# Reading the interface between a minibinder and TraW

The binder covers a surface of strands, loops and helical segments on TraW, a protein of the type-F conjugative transfer system. Hydrophobic and charged side chains lie side by side across this site.

Target sequence: MPGIGRTEKYGSRLFDPSVRLAADIRDNEGRVFARQGEVMNPLQYVPFNQTLYFINGDDPAQVARMKRQTPPILESKIILVQGSIPEMQKSLDSRVYFDQNGVLCQRLGIDQVPARVSAVPGDRFLKVEFIPAEEGRK

Starting binder, 73 residues: MYTVEDVKQSFENVAFERTNAFNPSDELEEILEELRKKAKGMSEKEFQEIVDKITEKRKNFKQAMAKAWIELV

Modelled complex:
């Protein structure tokens, strides 16, 4: 979709998934129990147990790379930023998802694909990798 | 008690913003201090019951918020 380029050079960065409360949260008695402006990191409460693969399904080189990846089905999601879900499910012999309106890429700071998102030790960051379709390593 | 679905609603309406803050904040002591000011004349036992309820709601909310975030990604 618009704003998503093709990854030309390998890169990686840490991504902080922290969120900020936009308003006070109250119980039924009107008592504040979480304050506007509080920052929390979801990874400190729930593990991130999946690897996300973002690809352009209309780019044959990206699809070929995805085929070579052969990720574990229960621990992975293949997410299209462009292309046909039915055609890619057939071609990749796997369930695929689509990033509607680019919401996932926006949330994760992904501006180019292929990209891969995974957990790192420490319960603070996700790792976002940008991997050219021609990259020889997994 | 907040369910995961209640928090998803809140995330879509209230809390979905990125931040450059790498250190989570904890406002519990400030929240409890404000409650103490409103509790003039309340016994220590009565106040402790309120503290326990607030602490539990806060814990449940943060867990539900994290689960909702994971499900939306």
């Amino acid at each position: 979709m618009p704003g998503i380029g093709r990854t030309e050079k390998y890169g990686s960065r840490l991504f902080d998934p922290s969120v900020r409360l936009a308003a006070d949260i109250r119980d039924n008695e009107g008592r504040v129990f979480a304050r506007q402006g509080e920052v929390m990191n979801p990874l400190q409460y729930v593990p991130f147990n999946q690897t996300l693969y973002f690809i352009n399904g209309d780019d044959p080189a990206q699809v070929a790379r995805m085929k070579r990846q052969t990720p574990p089905i229960l621990e992975s999601k293949i997410i299209l930023v462009q292309g046909s879900i039915p055609e890619m499910q057939k071609s990749l012999d796997s369930r695929v998802y689509f990033d509607q309106n680019g919401v996932l890429c926006q949330r994760l700071g992904i501006d180019q694909v292929p990209a891969r998102v995974s957990a790192v030790p420490g319960d603070r960051f996700l790792k976002v990798e940008f991997i050219p379709a021609e990259e020889g390593r997994k | 008690m907040y369910t995961v679905e209640d928090v998803k609603q809140s995330f879509e309406n209230v809390a979905f913003e990125r931040t450059n803050a790498f250190n989570p904040s904890d406002e519990l002591e400030e929240i409890l201090e404000e409650l103490r000011k409103k509790a003039k004349g309340m016994s220590e036992k009565e106040f402790q019951e309120i503290v326990d309820k607030i602490t539990e709601k806060r814990k449940n909310f943060k867990q539900a918020m994290a689960k909702a975030w994971i499900e939306l990604v």

However plausible they look, all structures and outcomes here are computed, not measured. Each round changes the binder, starting from the best design so far, and is judged against that design.

## Round 1

Problem: What does N23→M do in a binder loop?

Solution: The variant ranks about the same and is not kept. Asparagine only grazes target R124, and methionine only grazes target V39 and R124, so neither seems to contribute much.

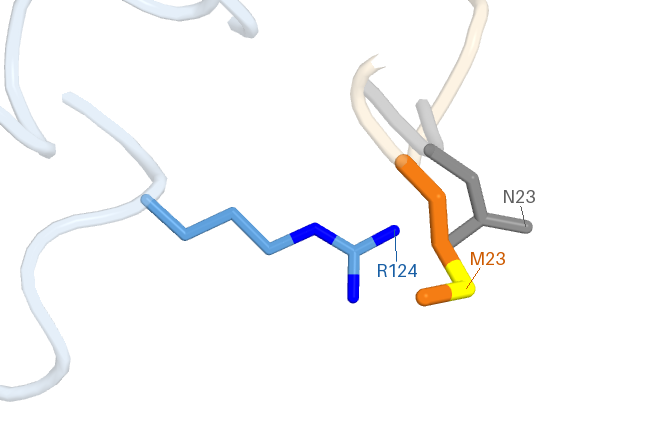
N23→M near target R124, with the old side chain gray, the new one orange and target residues blue. Only one of the repeated predictions is pictured each time, with dashes for its possible hydrogen bonds; the description keeps to bonds found in a majority of the models.

## Round 2

Problem: How does the binder fare with E17→G in its strand and A66→V in helix 3?

Solution: The pair is expected to hurt greatly, and no reliable complex emerges. E17 lightly contacts target S18, V19 and R20, while A66 nestles against target P42, Y45 and V46. Glycine may loosen the strand, or valine may crowd a snug site; the two cannot be separated.

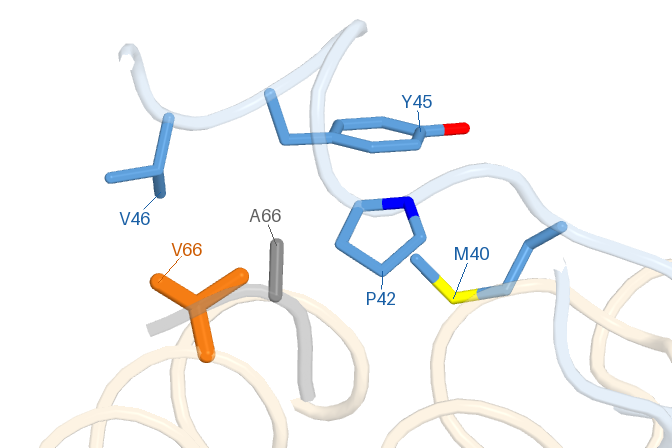
A66→V, laid onto the earlier design's pose, near target P42, Y45 and V46.

## Round 3

Problem: What follows from I50→Y, R58→W and Q63→M, all in helix 3?

Solution: This design ranks far lower and cannot be placed with confidence. Beforehand, I50 rests on target R31, Q63 skims target Y45 and V46, and R58 hydrogen-bonds to the target F33 backbone and pairs with target E38. Tryptophan cannot supply that salt bridge, but any of the changes could be responsible.

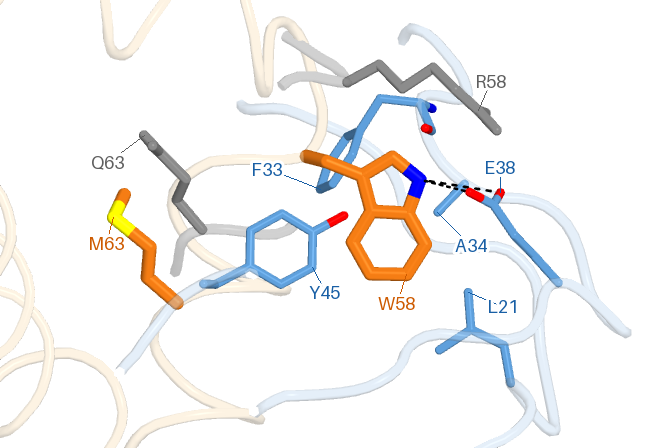
R58→W and Q63→M near target F33, E38 and Y45.

## Round 4

Problem: What does I50→Y do alone?

Solution: It is expected to reduce affinity sharply, again leaving the binding position uncertain. Isoleucine fits against target R31, where a bulky phenol ring may lack room. This change could account for round 3, although that does not clear its companions.

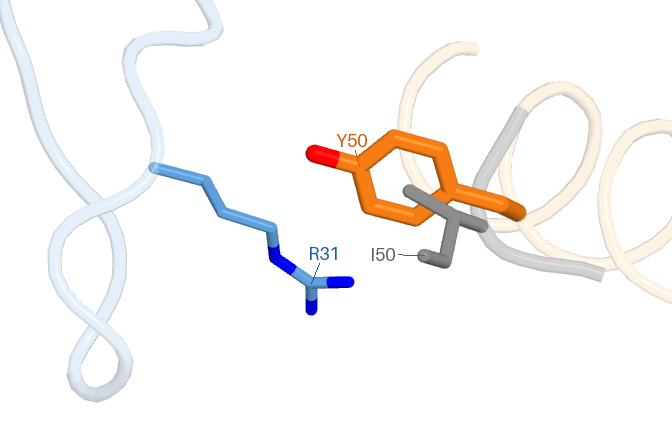
I50→Y beside target R31.

## Round 5

Problem: How does I31→D in helix 2 compare?

Solution: It ranks far lower, with no dependable bound structure. Isoleucine covers target F33, A34 and R35. Aspartate probably removes that nonpolar cover and puts a charge where water has limited access.

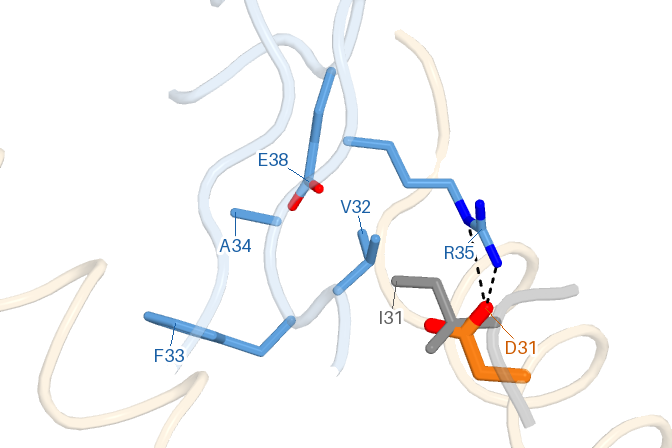
I31→D beside target F33, A34 and R35.

## Round 6

Problem: What comes of S10→M in helix 1, F22→G in a loop and L35→E in helix 2?

Solution: Together they are expected to help, and all are carried forward. M10 just reaches target I25, where serine has no lasting contact. Position 22 gives up its ring's contacts with target D16 and F125, and its backbone hydrogen bond moves from target R124 to D16. E35, like leucine, lies against target R31, but brings a complementary charge. Binder A15 also gains a backbone hydrogen bond with target A22. No single change can take the credit.

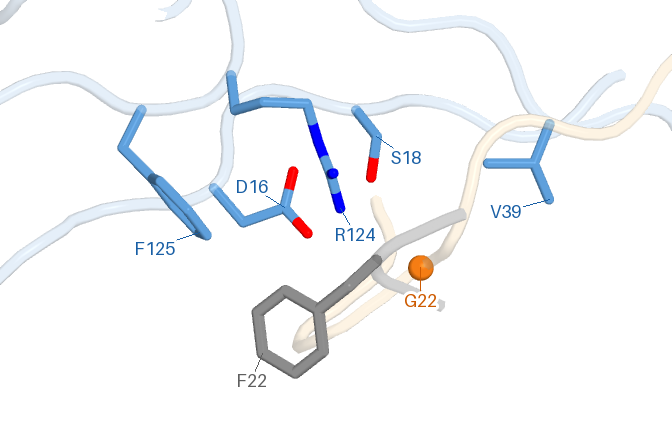
F22→G near target D16, R124 and F125.

## Round 7

Problem: What is the effect of R58→H?

Solution: The ranking hardly moves, so arginine stays. Histidine loses the salt bridge to target E38 and the packing against target F33, yet keeps the hydrogen bond to the F33 backbone. New salt bridges elsewhere, including binder K57 with target D27, may compensate.

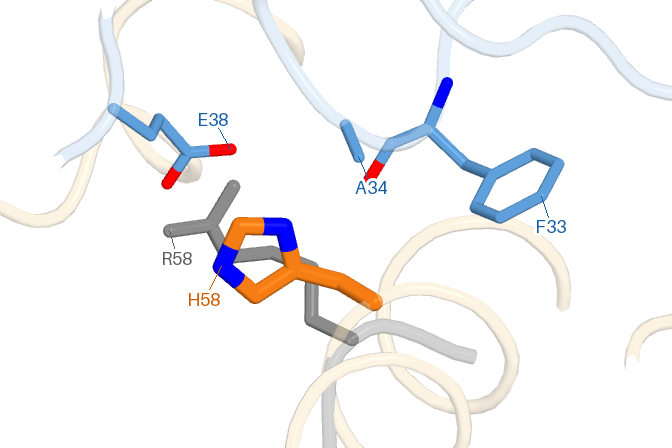
R58→H near target F33, A34 and E38.

## Round 8

Problem: Where do E12→K in helix 1 and G22→S leave the design?

Solution: It ranks about level, and neither is kept. Position 12 makes no consistent target contact with either charge. S22 loses glycine's backbone bond to target D16 and only brushes the surface, suggesting that this bond is dispensable.

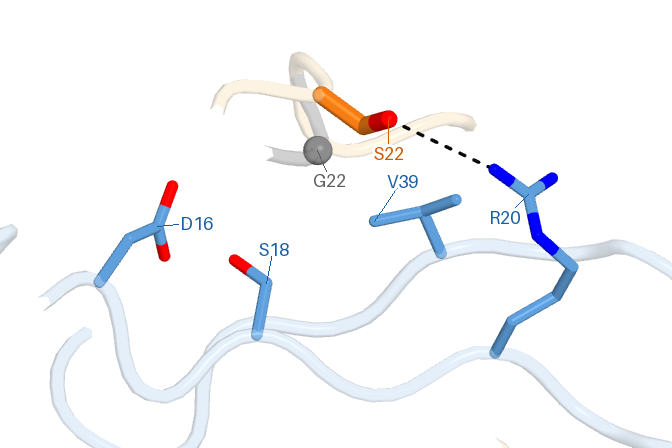
G22→S near target D16, S18 and V39.

## Round 9

Problem: What happens with K57→Y and F61→M in helix 3?

Solution: Affinity is expected to fall steeply, and the complex is no longer reliably modelled. K57 lies along target D27 and F33, while F61 sits among target L21, F33 and M40. Flexible methionine may fill that hydrophobic hollow less well than a flat ring, though the tyrosine could also interfere.

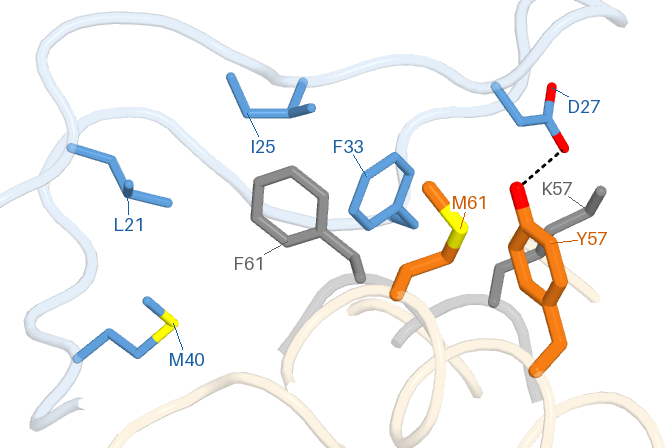
F61→M and K57→Y near target L21, D27, F33 and M40.

## Round 10

Problem: How does V73→F at the binder's C-terminus fare?

Solution: It is expected to make little difference, and valine stays. Where valine makes only glancing contact, phenylalanine settles against target F48, L52, L104 and L108 and adds a backbone hydrogen bond to target K77. Losses elsewhere, including binder L72's bond to target R107, may offset these gains.

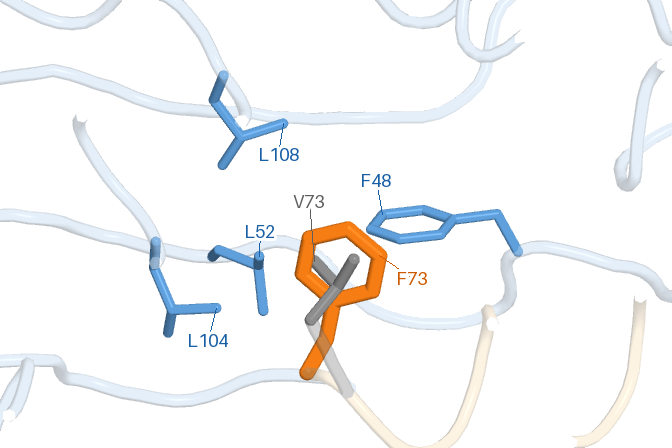
V73→F among target F48, L52, L104 and L108.

## Round 11

Problem: What does V14→G do in the loop before the binder's strand?

Solution: It ranks higher and joins the best design so far. Both residues merely graze target A22, so direct contacts do not explain the result. Glycine may allow a backbone turn that seats the neighbouring strand more comfortably.

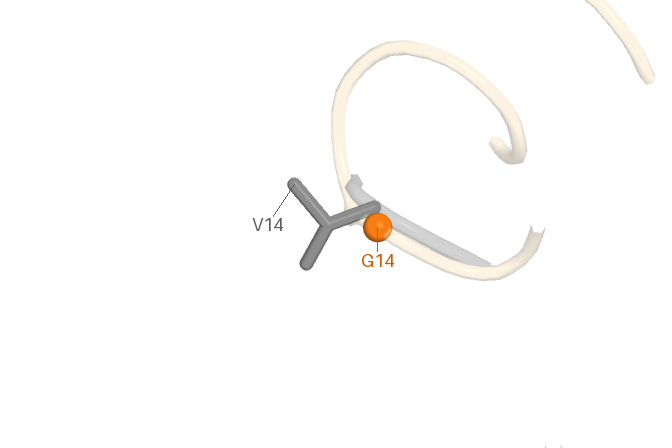
V14→G, with no target residue close enough to be drawn.

## Round 12

Problem: How does R58→V compare?

Solution: This change is expected to hurt. Valine still touches target F33 but loses both the hydrogen bond to its backbone and the salt bridge to target E38. Since histidine keeps the hydrogen bond and holds its rank, that bond plausibly matters more than the charge pair.

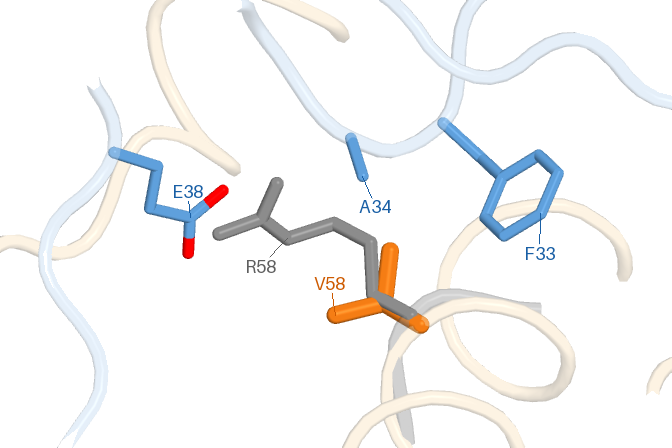
R58→V near target F33, A34 and E38.

## Round 13

Problem: What results from G14→W together with M65→L and W69→I in helix 3?

Solution: The variant ranks far lower. Position 14 still only skims target A22. L65 keeps target M40 but loses P42 and Y45, while I69 keeps target P42 but loses P17, F48 and L126; both now meet target V19. The shorter side chains probably underfill this hydrophobic patch, and losing G14 may add to the cost.

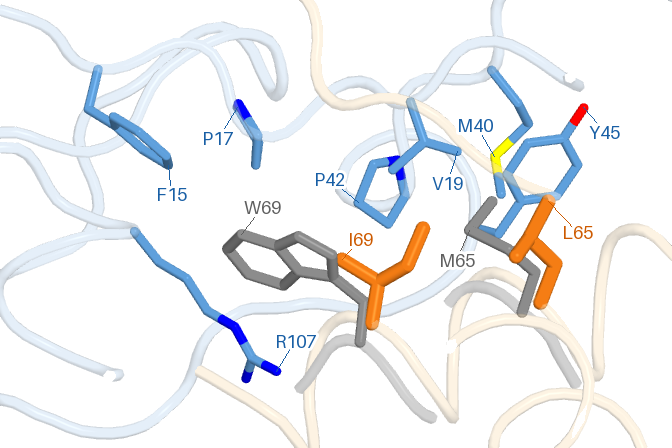
W69→I and M65→L near target P17, V19, M40, P42 and Y45.

## Round 14

Problem: What do E27→S in helix 2 and K57→A in helix 3 do together?

Solution: They are expected to enhance affinity, and both are kept. Glutamate pairs with target R35 but also presses against negatively charged target E38. Small, neutral serine instead hydrogen-bonds to E38 and the R35 backbone. A57 retains contact with target F33 while releasing D27, and binder K53 gains a salt bridge with target E29. Serine's bonds are a plausible cause, but neither change is tested alone.

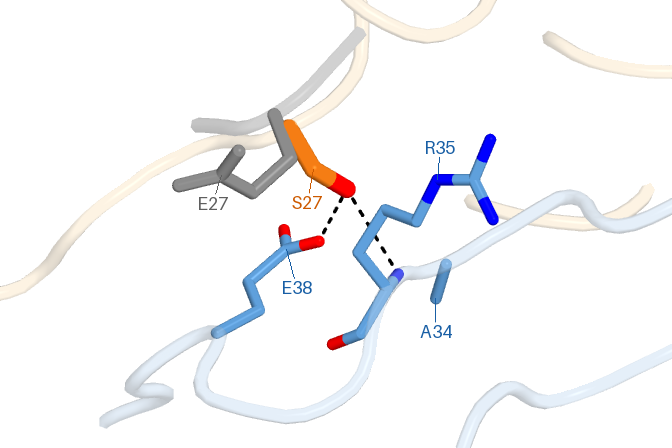
E27→S near target A34, R35 and E38.

## Round 15

Problem: How does the design respond to G22→Y, E34→D in helix 2 and Q63→V?

Solution: Its rank is essentially unchanged, and none is kept. Y22 trades a backbone bond to target R124 for packing against it. D34 turns a faint contact with target R35 into a salt bridge, while V63 loses glutamine's bond to the target Y45 backbone. These effects may cancel, or each may be small.

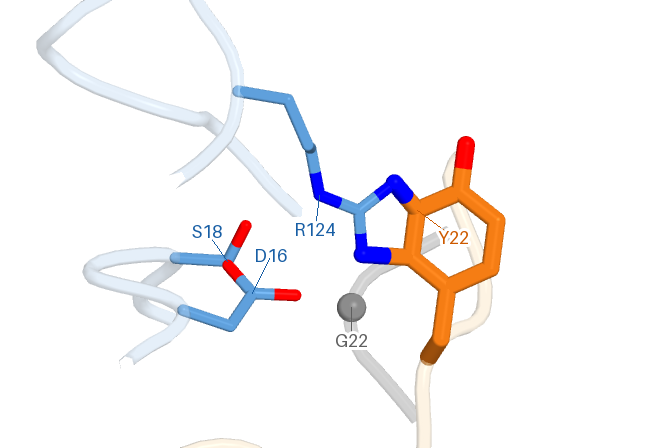
G22→Y near target D16, S18 and R124.

## Round 16

Problem: What follows from S25→F in a loop and A66→K in helix 3?

Solution: The combination is expected to hurt badly. F25 keeps the backbone pairing with target V39 and reaches target R35, G37 and E38, but loses serine's additional bond to V39. K66 keeps target P42 and V46 but loses Y45, as do binder Q63 and M65. Crowding at position 66 would fit round 2 as well, though neither round isolates it.

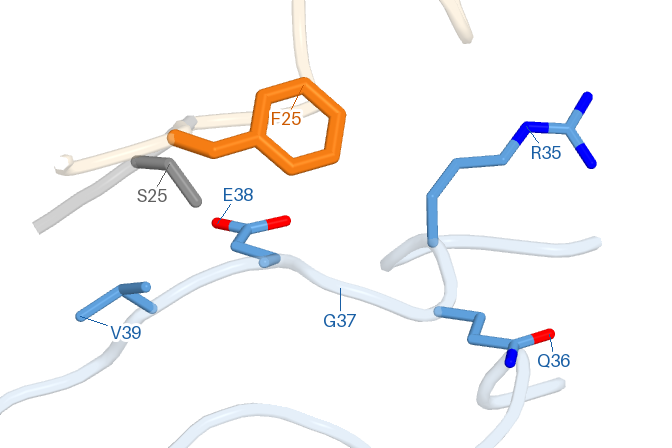
S25→F near target R35, G37, E38 and V39.

## Round 17

Problem: What comes of F16→S in the strand, E35→I in helix 2 and L72→Q in helix 3?

Solution: This design ranks lower. Serine gives up the ring's hold on target V19 and L21, and neighbouring binder E17 loses its backbone pairing and salt bridge with target R20. I35 loses both packing and a salt bridge with target R31. Q72 preserves the backbone bond to target R107, making the other changes likelier causes.

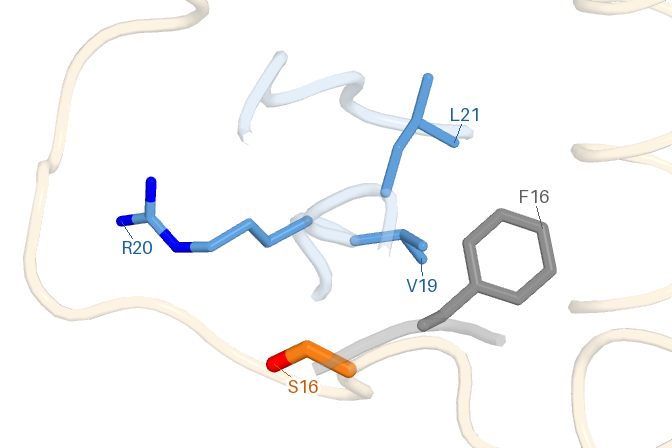
F16→S near target V19, R20 and L21.

## Round 18

Problem: What is the effect of I31→R in helix 2?

Solution: It is expected to reduce affinity. Arginine adds a hydrogen bond to the target V32 backbone, but abandons target F33 and A34 and brings a positive charge near target R35. Binder E35 also loses target R31. With aspartate ranking poorly too, position 31 appears to prefer a nonpolar side chain.

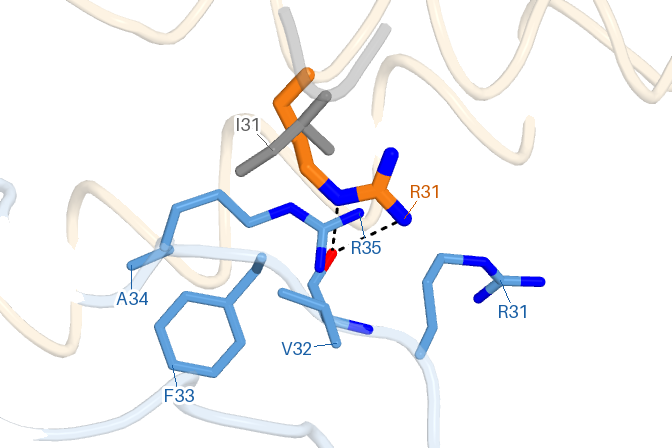
I31→R near target V32, F33, A34 and R35.

## The overall best design

The round 14 design ranks highest, far above the start. It carries S10→M, V14→G, F22→G, E27→S, L35→E and K57→A.

Final sequence: MYTVEDVKQMFENGAFERTNAGNPSDSLEEILEEERKKAKGMSEKEFQEIVDKITEARKNFKQAMAKAWIELV

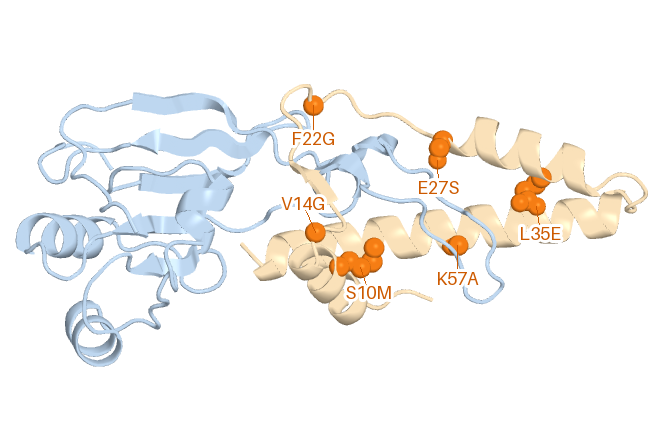
The final complex, with the target pale blue, the binder pale orange and side chains that differ from the start as orange spheres.

## What TraW wants from a binder

The predictions favor hydrophobic cover around target F33, supplied by binder I31, I54 and F61, with I50 beside target R31. Around target P42, they favor keeping long M65, small A66 and aromatic W69, although these are only changed in combinations.

Along the target's strands, the favored design pairs its backbone through E17 and S25 and lays F16 over target V19 and L21, with glycine at binder position 14. Its polar contacts suggest a small hydrogen-bonding residue at binder position 27, an acid at 35 facing target R31, and a donor at 58 for the target F33 backbone. Binder positions 12, 22, 23 and 73 appear more tolerant.

The predictions argue against charge at binder position 31, tyrosine at 50 and valine at 58, and less certainly against bulk at 66 or loss of the rings at 16, 61 and 69.